# Tuning an antibody Fv against a 4Fe-4S dicluster protein

The starting design is an antibody Fv that sits with its third heavy-chain loop, CDR-H3, across the target, flanked by CDR-H1 and two light-chain loops. The target is a 4Fe-4S dicluster domain-containing protein from the Terrabacteria group. Nothing here is measured: structures and binding effects alike are computational predictions.

Target sequence: MYYVTVDIDLCEACGDCVATCPNDAFVMSETDGKEHAEFVGDDDCIGCESCVAVCPTGALTLVEM

Starting design: VH: QVQLVQSGAEVKKPGSSVKVSCKASGGTSRVLAISWVRQAPGQGLEWMGWIIPFFGATNYAQKFQGRVIITADESSNTAYMELNSLKSEDTAVYYCAKIKLALFFGGILNARERFEIWGQGTMVTVSS VL: DIVLTQTPLSLPVSLGDQASISCRSSQSLVSEYFGNQLHWYLQKPGQSPKLLIYKVSKRFSGVPDRFSGSGSGTDFTLKISRVEAEDLGVYFCSQDNDDGSGTFGAGTKLELK

Co-folded model of the target and the binder:
Amino acid sequence: MYYVTVDIDLCEACGDCVATCPNDAFVMSETDGKEHAEFVGDDDCIGCESCVAVCPTGALTLVEM
Amino acid sequence: QVQLVQSGAEVKKPGSSVKVSCKASGGTSRVLAISWVRQAPGQGLEWMGWIIPFFGATNYAQKFQGRVIITADESSNTAYMELNSLKSEDTAVYYCAKIKLALFFGGILNARERFEIWGQGTMVTVSS
Amino acid sequence: DIVLTQTPLSLPVSLGDQASISCRSSQSLVSEYFGNQLHWYLQKPGQSPKLLIYKVSKRFSGVPDRFSGSGSGTDFTLKISRVEAEDLGVYFCSQDNDDGSGTFGAGTKLELK
């Protein structure tokens, strides 16, 4: 099982991970007025690296459980 | 919202070439990933190829291999499709559309041809 | 290459009718990592195609719930529970291959009787 953590402080809200993910594992969200990506992949994430590779700040971390 | 805006209609003679542009604008996404699809009058949709310049990757449909060249300019967020040696059968509306991708272990890129966003289409007429 | 065969090619209806469109694939569309990669588009006259249903049964954003998709493997169906005037046009199924290529069905024209 896989999931992706998003470091909200590093996320620049570029939307690249949302637009790229073929399994629709991300949405754009807001916390305390700051726009950021949010992982919503649950069982849909396949553990590919596309979101990590396209993230310009390294805000995303893929985790295998 | 990301939008795809294509260059205008073209009238071409047989044996010539056409180059259609597709500019991605709006939204915050920086990764250009564009597929080209054409539709002859009254006919269905036909995939031509795609480009993902961030990963240096292209793919062409076998039917168009050797006649189509798909390129991109990342600085202007624009993809191009050039079709050479035009025939009357190439008369069609040419669409660009945004694609998705997965990157597998070992750097293996997998493009997904699910088109959520389409350009407006470019009519190319090939007539003598 | 994978061939998608749509039936019927033309579907005359009255407004308020149910409509059902079939898409049959020459090969199973089950992807190990992506599931069934079968999608449906609507193209209205003079417009670009628009995504309706993706991954067999998922409605794209803004698509009314009168549209539903079903099927698996090689046989897929798009249903419209009550046809409205805005639903008229040509419906295409498509698939996306694991090798990065995709194909489309020939289309089904939904038109008034």

Binder residues are marked HC (heavy chain) or LC (light chain), and unmarked residues belong to the target. Numbering is sequential along each chain.

At the centre, HC Leu101 and HC Leu103 form backbone-to-backbone hydrogen bonds with Thr20 and Glu49. HC Phe104, LC Tyr33 and LC Phe34 gather around Ile46. HC Lys100, HC Arg114 and LC Lys55 form salt bridges with Asp24, while CDR-H1 reaches Asp16.

## HC Lys100Phe / LC Lys55Ser

Q: Both lysines pair with Asp24. HC Lys100 also contacts Ala19 and Pro22, and LC Lys55 hydrogen-bonds to Asn23. What happens when both become neutral?

A: Predicted affinity decreases, and the starting design stays. The mutant cannot be placed reliably, so lost charge pairing with Asp24 is only a possible cause.

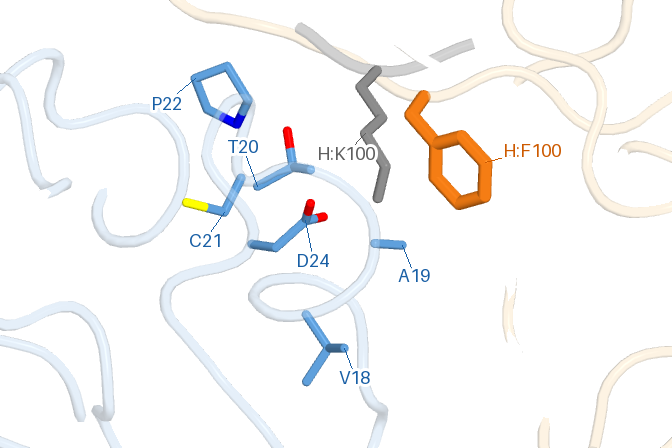
HC Lys100Phe beside the target stretch Val18 to Pro22 and Asp24, with the old side chain gray, the new one orange and target residues blue. Dashes in these pictures mark polar contacts in a single prediction; the discussion ignores those that don't recur across predictions.

## HC Phe54Leu / HC Leu101Phe

Q: HC Phe54 grazes Ala53, and HC Leu101 rests against Thr20. What does exchanging their side chains do?

A: Predicted affinity rises sharply, and both mutations are kept. HC Phe101 preserves the backbone bonds to Thr20 and Ser50 and packs against Thr20, Ser50 and Val54. HC Leu54 makes only glancing contact, and LC Lys55 loses its salt bridge. The ring's broader coverage probably helps, though the two mutations are not separated.

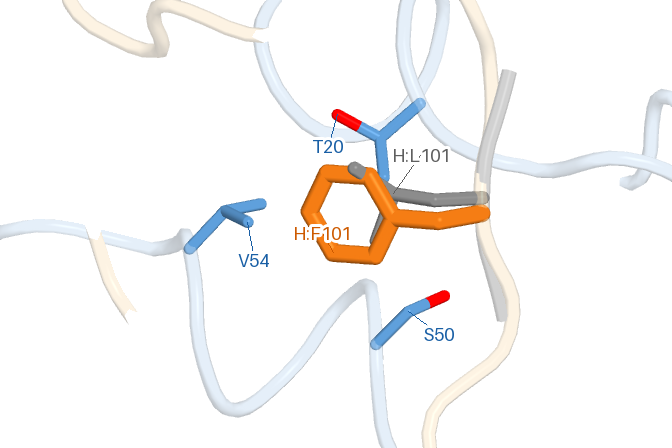
HC Leu101Phe with target Thr20, Ser50 and Val54.

## HC Ser29Leu / LC Tyr33Phe

Q: HC Ser29 hydrogen-bonds to Asp16, while LC Tyr33 touches Ile46 and bonds to Asn23 through its backbone. How does a mutant without their hydroxyls fare?

A: It is inferior by the score and is dropped. LC Phe33 keeps both contacts, but HC Leu29 disengages, and its neighbours lose bonds to Cys14 and Asp16. Disturbing CDR-H1 may outweigh new contacts at Ala19 and Ala53.

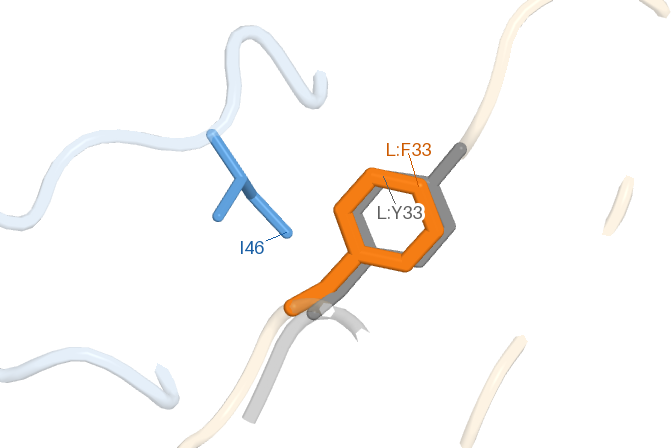
LC Tyr33Phe beside target Ile46.

## HC Phe101Leu / LC Phe34Tyr

Q: HC Phe101 covers Thr20, Ser50 and Val54, and LC Phe34 lies against Pro22 and Ile46. What if the first reverts to leucine and the second gains a hydroxyl?

A: The modelled interaction gets much weaker, and neither mutation is kept. No dependable pose emerges. Losing the ring at HC 101 is a plausible cause, but the added hydroxyl could also contribute.

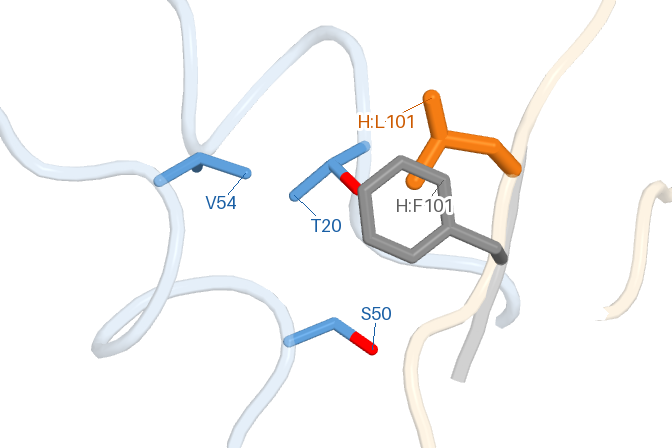
HC Phe101Leu among target Thr20, Ser50 and Val54.

## HC Thr28Ser / HC Phe105Lys

Q: HC Thr28 bonds to the backbones of Ala13 and Cys14, and HC Phe105 brushes Glu49. What do serine and lysine bring?

A: Predicted affinity increases, making this the best design so far. HC Ser28 keeps the Ala13 bond and still touches Cys14, and LC Lys55 regains its bridge to Asp24. HC Lys105 has no stable partner, so the contacts explain little, although positive charge may suit this acidic target.

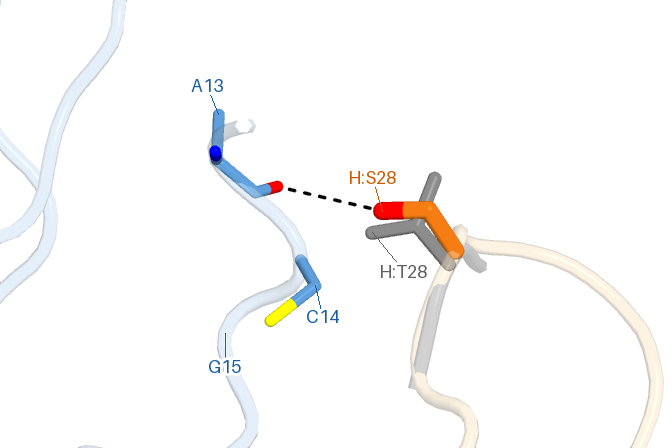
HC Thr28Ser near target Ala13, Cys14 and Gly15.

## HC Ser28Thr / HC Phe101Leu

Q: HC Ser28 contacts Ala13 and Cys14, and HC Phe101 spans Thr20, Ser50 and Val54. What follows from restoring both starting residues?

A: Predicted affinity falls steeply, so the reversions are discarded. HC Leu101 holds the backbone bonds but does not reach Val54, and HC Thr28 lacks the Ala13 bond. CDR-H1 contacts also shift. This again suggests that leucine covers the central patch less well.

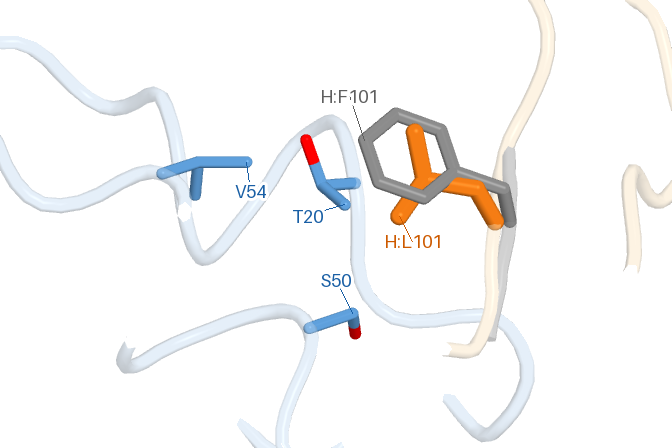
HC Phe101Leu in this mutant, with target Thr20, Ser50 and Val54.

## HC Val31Leu / HC Leu103His

Q: HC Val31 sits against Asp16 and Val54, and HC Leu103 against Glu49 and Ser50. How do leucine and histidine compare?

A: Predicted affinity is essentially unchanged, and the best design so far stands. HC His103 keeps the Glu49 backbone bond and the packing against Ser50. HC Leu31 loses contact, but HC Arg30 and HC Leu32 make new contacts with Asp16, perhaps compensating.

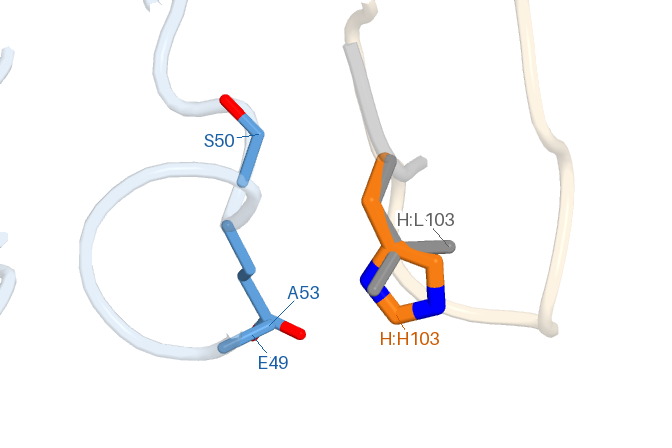
HC Leu103His with target Glu49, Ser50 and Ala53.

## HC Ala102Trp / LC Tyr54Asn

Q: HC Ala102 nestles against Cys48, and the framework residue LC Tyr54 skims Asp24. What happens when one grows and the other shrinks?

A: The pair is predicted to impair binding greatly and is dropped. HC Trp102 meets Pro22 instead of Cys48, LC Asn54 makes no lasting contact, and HC Lys100 loses its Ala19 bond. Tryptophan is probably too bulky for alanine's place.

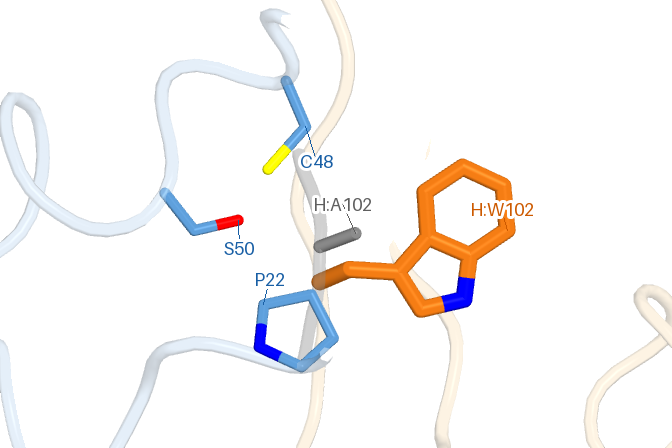
HC Ala102Trp with target Pro22, Cys48 and Ser50.

## HC Ser29Thr / HC Leu103Met

Q: HC Ser29 bonds to Asp16, and HC Leu103 lies over Glu49 and Ser50. What do chemically similar replacements do?

A: The mutant is far inferior by the score and is set aside. HC Thr29 loses Asp16. HC Met103 keeps the Glu49 backbone bond but moves its packing to Ala53, and HC Lys100 loses bonds to Val18 and Ala19. Side-chain shape may matter for seating CDR-H3.

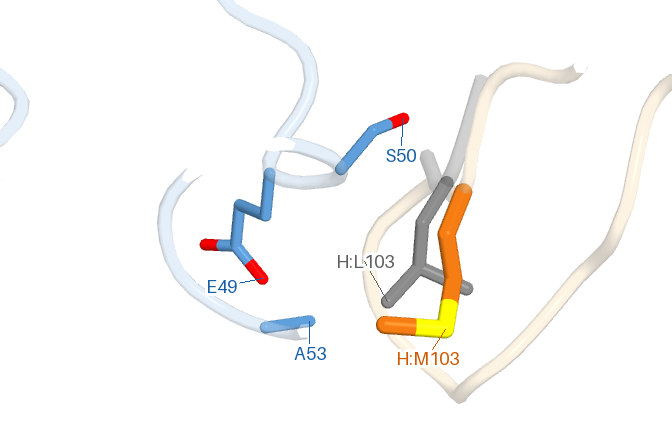
HC Leu103Met beside target Glu49, Ser50 and Ala53.

## HC Arg114Asn / LC Phe34Leu

Q: HC Arg114 pairs with Asp24, and LC Phe34 touches Pro22 and Ile46. How do smaller residues fare?

A: Predicted affinity decreases greatly, so neither is adopted. HC Asn114 loses the salt bridge, and LC Leu34 reaches only Ile46. Either the missing charge or the reduced cover over Pro22 could be responsible.

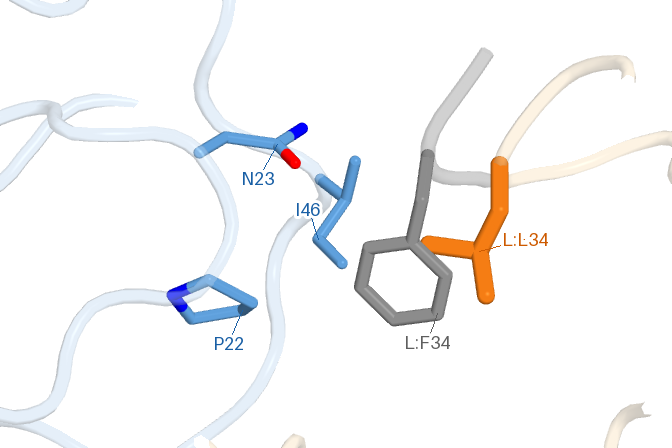
LC Phe34Leu near target Pro22, Asn23 and Ile46.

## HC Phe101Glu / LC Tyr33His

Q: HC Phe101 rests on Thr20, Ser50 and Val54, and LC Tyr33 contacts Asn23 and Ile46. What is the effect of more polar side chains?

A: The modelled interaction gets far weaker, and the mutant is rejected. LC His33 keeps its contacts. HC Glu101 adds a hydrogen bond to Thr20 but loses the ring's packing. That bond probably cannot repay the cost of pressing a carboxylate against an acidic protein.

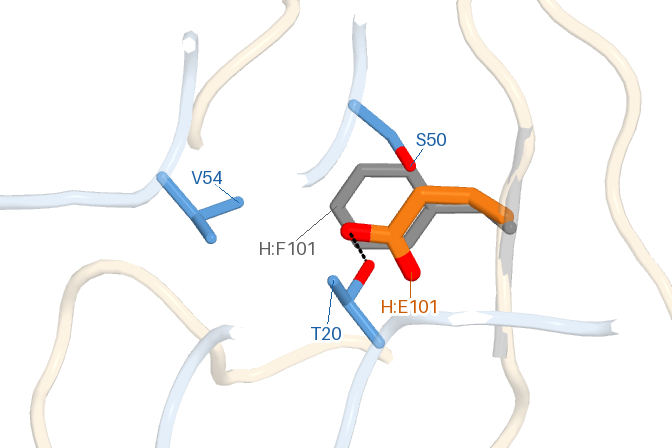
HC Phe101Glu with target Thr20, Ser50 and Val54.

## HC Val31Ile / HC Glu113Asn

Q: HC Val31 touches Asp16 and Val54, while HC Glu113 has no regular target partner. What comes of enlarging one and neutralizing the other?

A: The pair is predicted to improve binding and is carried forward. Neither new residue holds a target contact. HC Arg30 now forms a salt bridge with Asp16 and bonds to the Val54 backbone, and HC Leu32 packs against Asp16. Earlier hydrogen bonds to Asp16 and the LC Lys55 salt bridge disappear. The benefit seems indirect, through loop rearrangement or reduced negative charge.

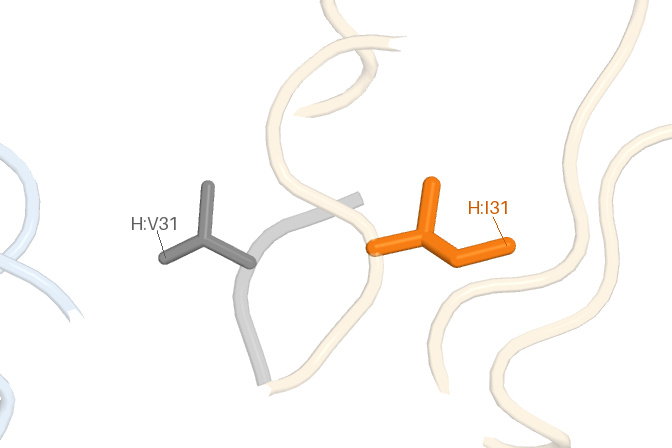
HC Val31Ile, with the old binder laid onto the new pose and no target residue close enough to draw.

## LC Tyr33Arg / LC Val56Ala

Q: LC Tyr33 contacts Asn23 and Ile46, whereas LC Val56 has no persistent contact. What do arginine and alanine change?

A: Predicted affinity stays about level, and the mutations are not kept. LC Arg33 reproduces both contacts, and LC Ala56 remains unengaged. The Asn23 bond uses the binder's backbone, which may explain the tolerance.

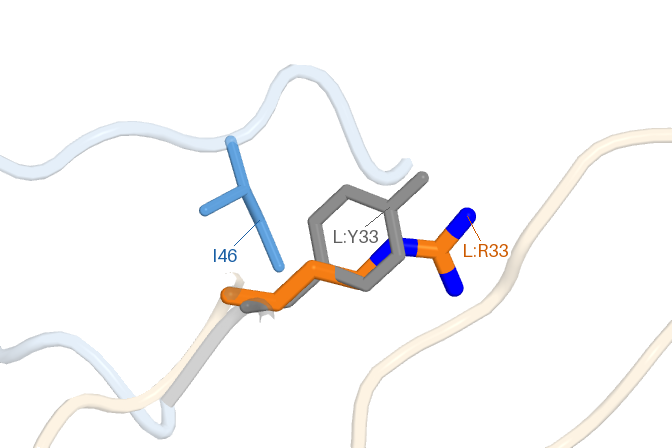
LC Tyr33Arg beside target Ile46.

## HC Arg30Lys / HC Arg112Thr

Q: HC Arg30 links Asp16 and the Val54 backbone, and HC Arg112 leans on Pro22. What happens when both are replaced?

A: Predicted affinity falls a long way, and both arginines stay. HC Lys30 only grazes Asp16, and HC Thr112 hardly reaches Pro22. Lysine keeps the charge but may lack the geometry to bridge two partners, while threonine gives up both length and charge.

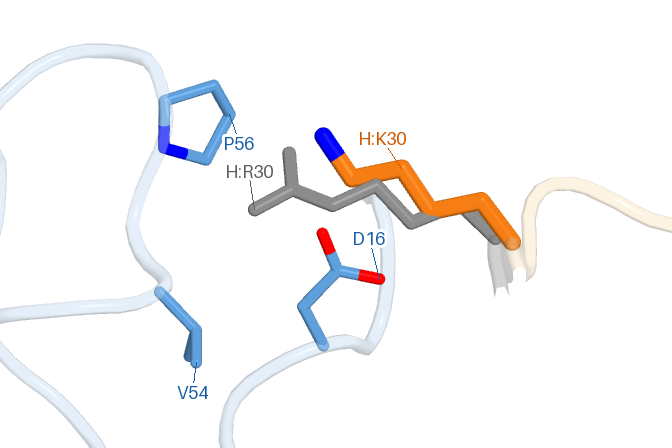
HC Arg30Lys with target Asp16, Val54 and Pro56.

## HC Ile99Trp / HC Phe101Arg

Q: HC Ile99 lightly touches Ala19, and HC Phe101 covers Thr20, Ser50 and Val54. How do tryptophan and arginine fare here?

A: They are predicted to impair binding severely and are discarded. Without a trustworthy pose, contacts cannot explain why. Added bulk may distort the loop, or arginine may be a poor substitute for a nonpolar ring.

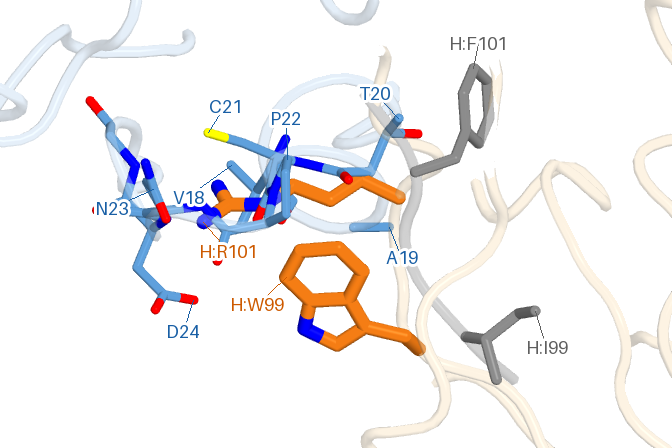
HC Ile99Trp / HC Phe101Arg laid onto the earlier design's pose, beside target Val18 to Ala25.

## HC Ile34Asp / HC Phe101Ile

Q: HC Ile34 has no consistent target contact, and HC Phe101 lies on Thr20, Ser50 and Val54. What if the first turns acidic and the second aliphatic?

A: The modelled interaction gets much weaker, so the best design so far is unchanged. The pose is uncertain. Isoleucine may not match the ring's coverage, and aspartate could disturb the antibody's own packing.

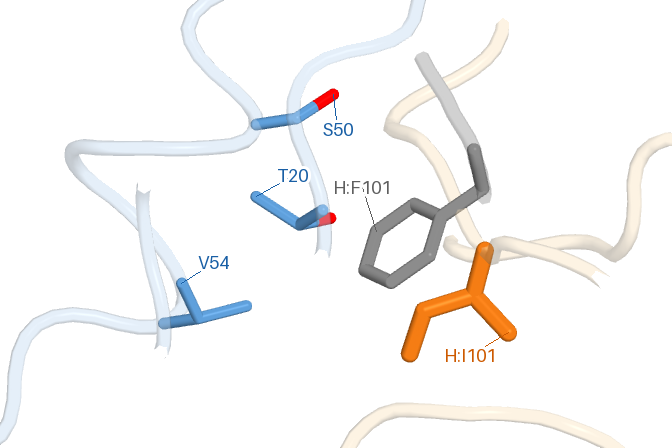
HC Phe101Ile with target Thr20, Ser50 and Val54.

## HC Leu32Phe / HC Leu103Gln

Q: HC Leu32 touches Asp16 and Val54, and HC Leu103 touches Glu49 and Ser50. What do a ring and an amide do in their places?

A: Predicted affinity decreases sharply, and the mutant is dropped. HC Phe32 keeps its partners, whereas HC Gln103 retains only the Glu49 backbone bond. Lost packing against Ser50 is a likely cause, as methionine also loses it and the tolerated histidine does not. A regained bridge from HC Lys100 to Asp24 does not make up the difference.

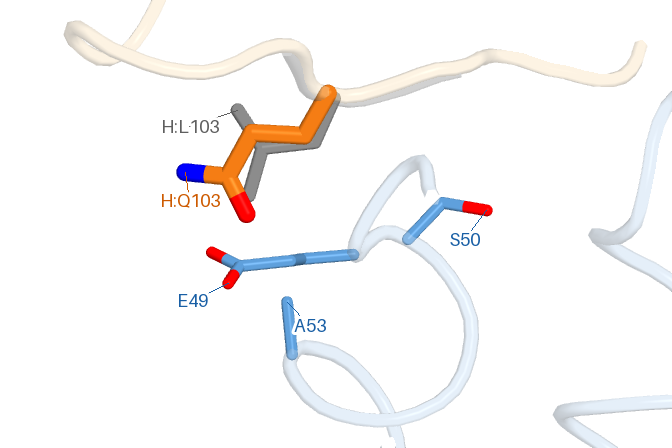
HC Leu103Gln with target Glu49, Ser50 and Ala53.

## HC Thr28Ser / Val31Ile / Phe54Leu / Leu101Phe / Phe105Lys / Glu113Asn

The best design overall carries these six mutations, all in HC. Its predicted affinity is far above that of the start, and its interface is modelled with confidence.

Final design: VH: QVQLVQSGAEVKKPGSSVKVSCKASGGSSRILAISWVRQAPGQGLEWMGWIIPLFGATNYAQKFQGRVIITADESSNTAYMELNSLKSEDTAVYYCAKIKFALFKGGILNARNRFEIWGQGTMVTVSS VL: DIVLTQTPLSLPVSLGDQASISCRSSQSLVSEYFGNQLHWYLQKPGQSPKLLIYKVSKRFSGVPDRFSGSGSGTDFTLKISRVEAEDLGVYFCSQDNDDGSGTFGAGTKLELK

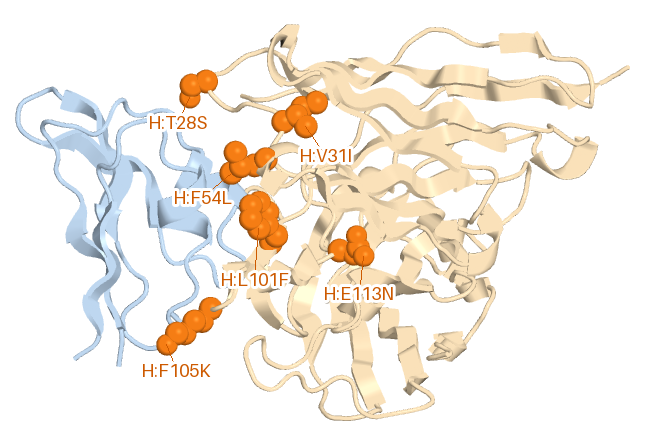
The whole final complex, with the target pale blue, the binder pale orange and side chains that differ from the start as orange spheres.

## What this target wants from a binder

Because mutations come in pairs, single-position preferences are inferences. The predictions favor a CDR-H3 whose backbone bonds to Thr20, Glu49 and Ser50. The clearest preference is phenylalanine at HC 101, reaching Val54. Beside it, they favor a small HC 102 against Cys48 and an HC 103, such as leucine, that packs against Ser50.

Around this core, the favored design puts HC Phe104 and LC Phe34 on Ile46, and HC Leu32 and HC Leu54 on Val54. HC Arg30 and HC Arg114 pair with Asp16 and Asp24, HC Arg112 covers Pro22, and HC Lys100 bonds to the backbones of Val18, Ala19 and Cys21. LC 33 keeps its contacts with varied side chains.

The predictions argue against aliphatic or charged residues at HC 101, bulk at HC 102, methionine or glutamine at HC 103, and replacing the heavy chain's contacting arginines and lysine.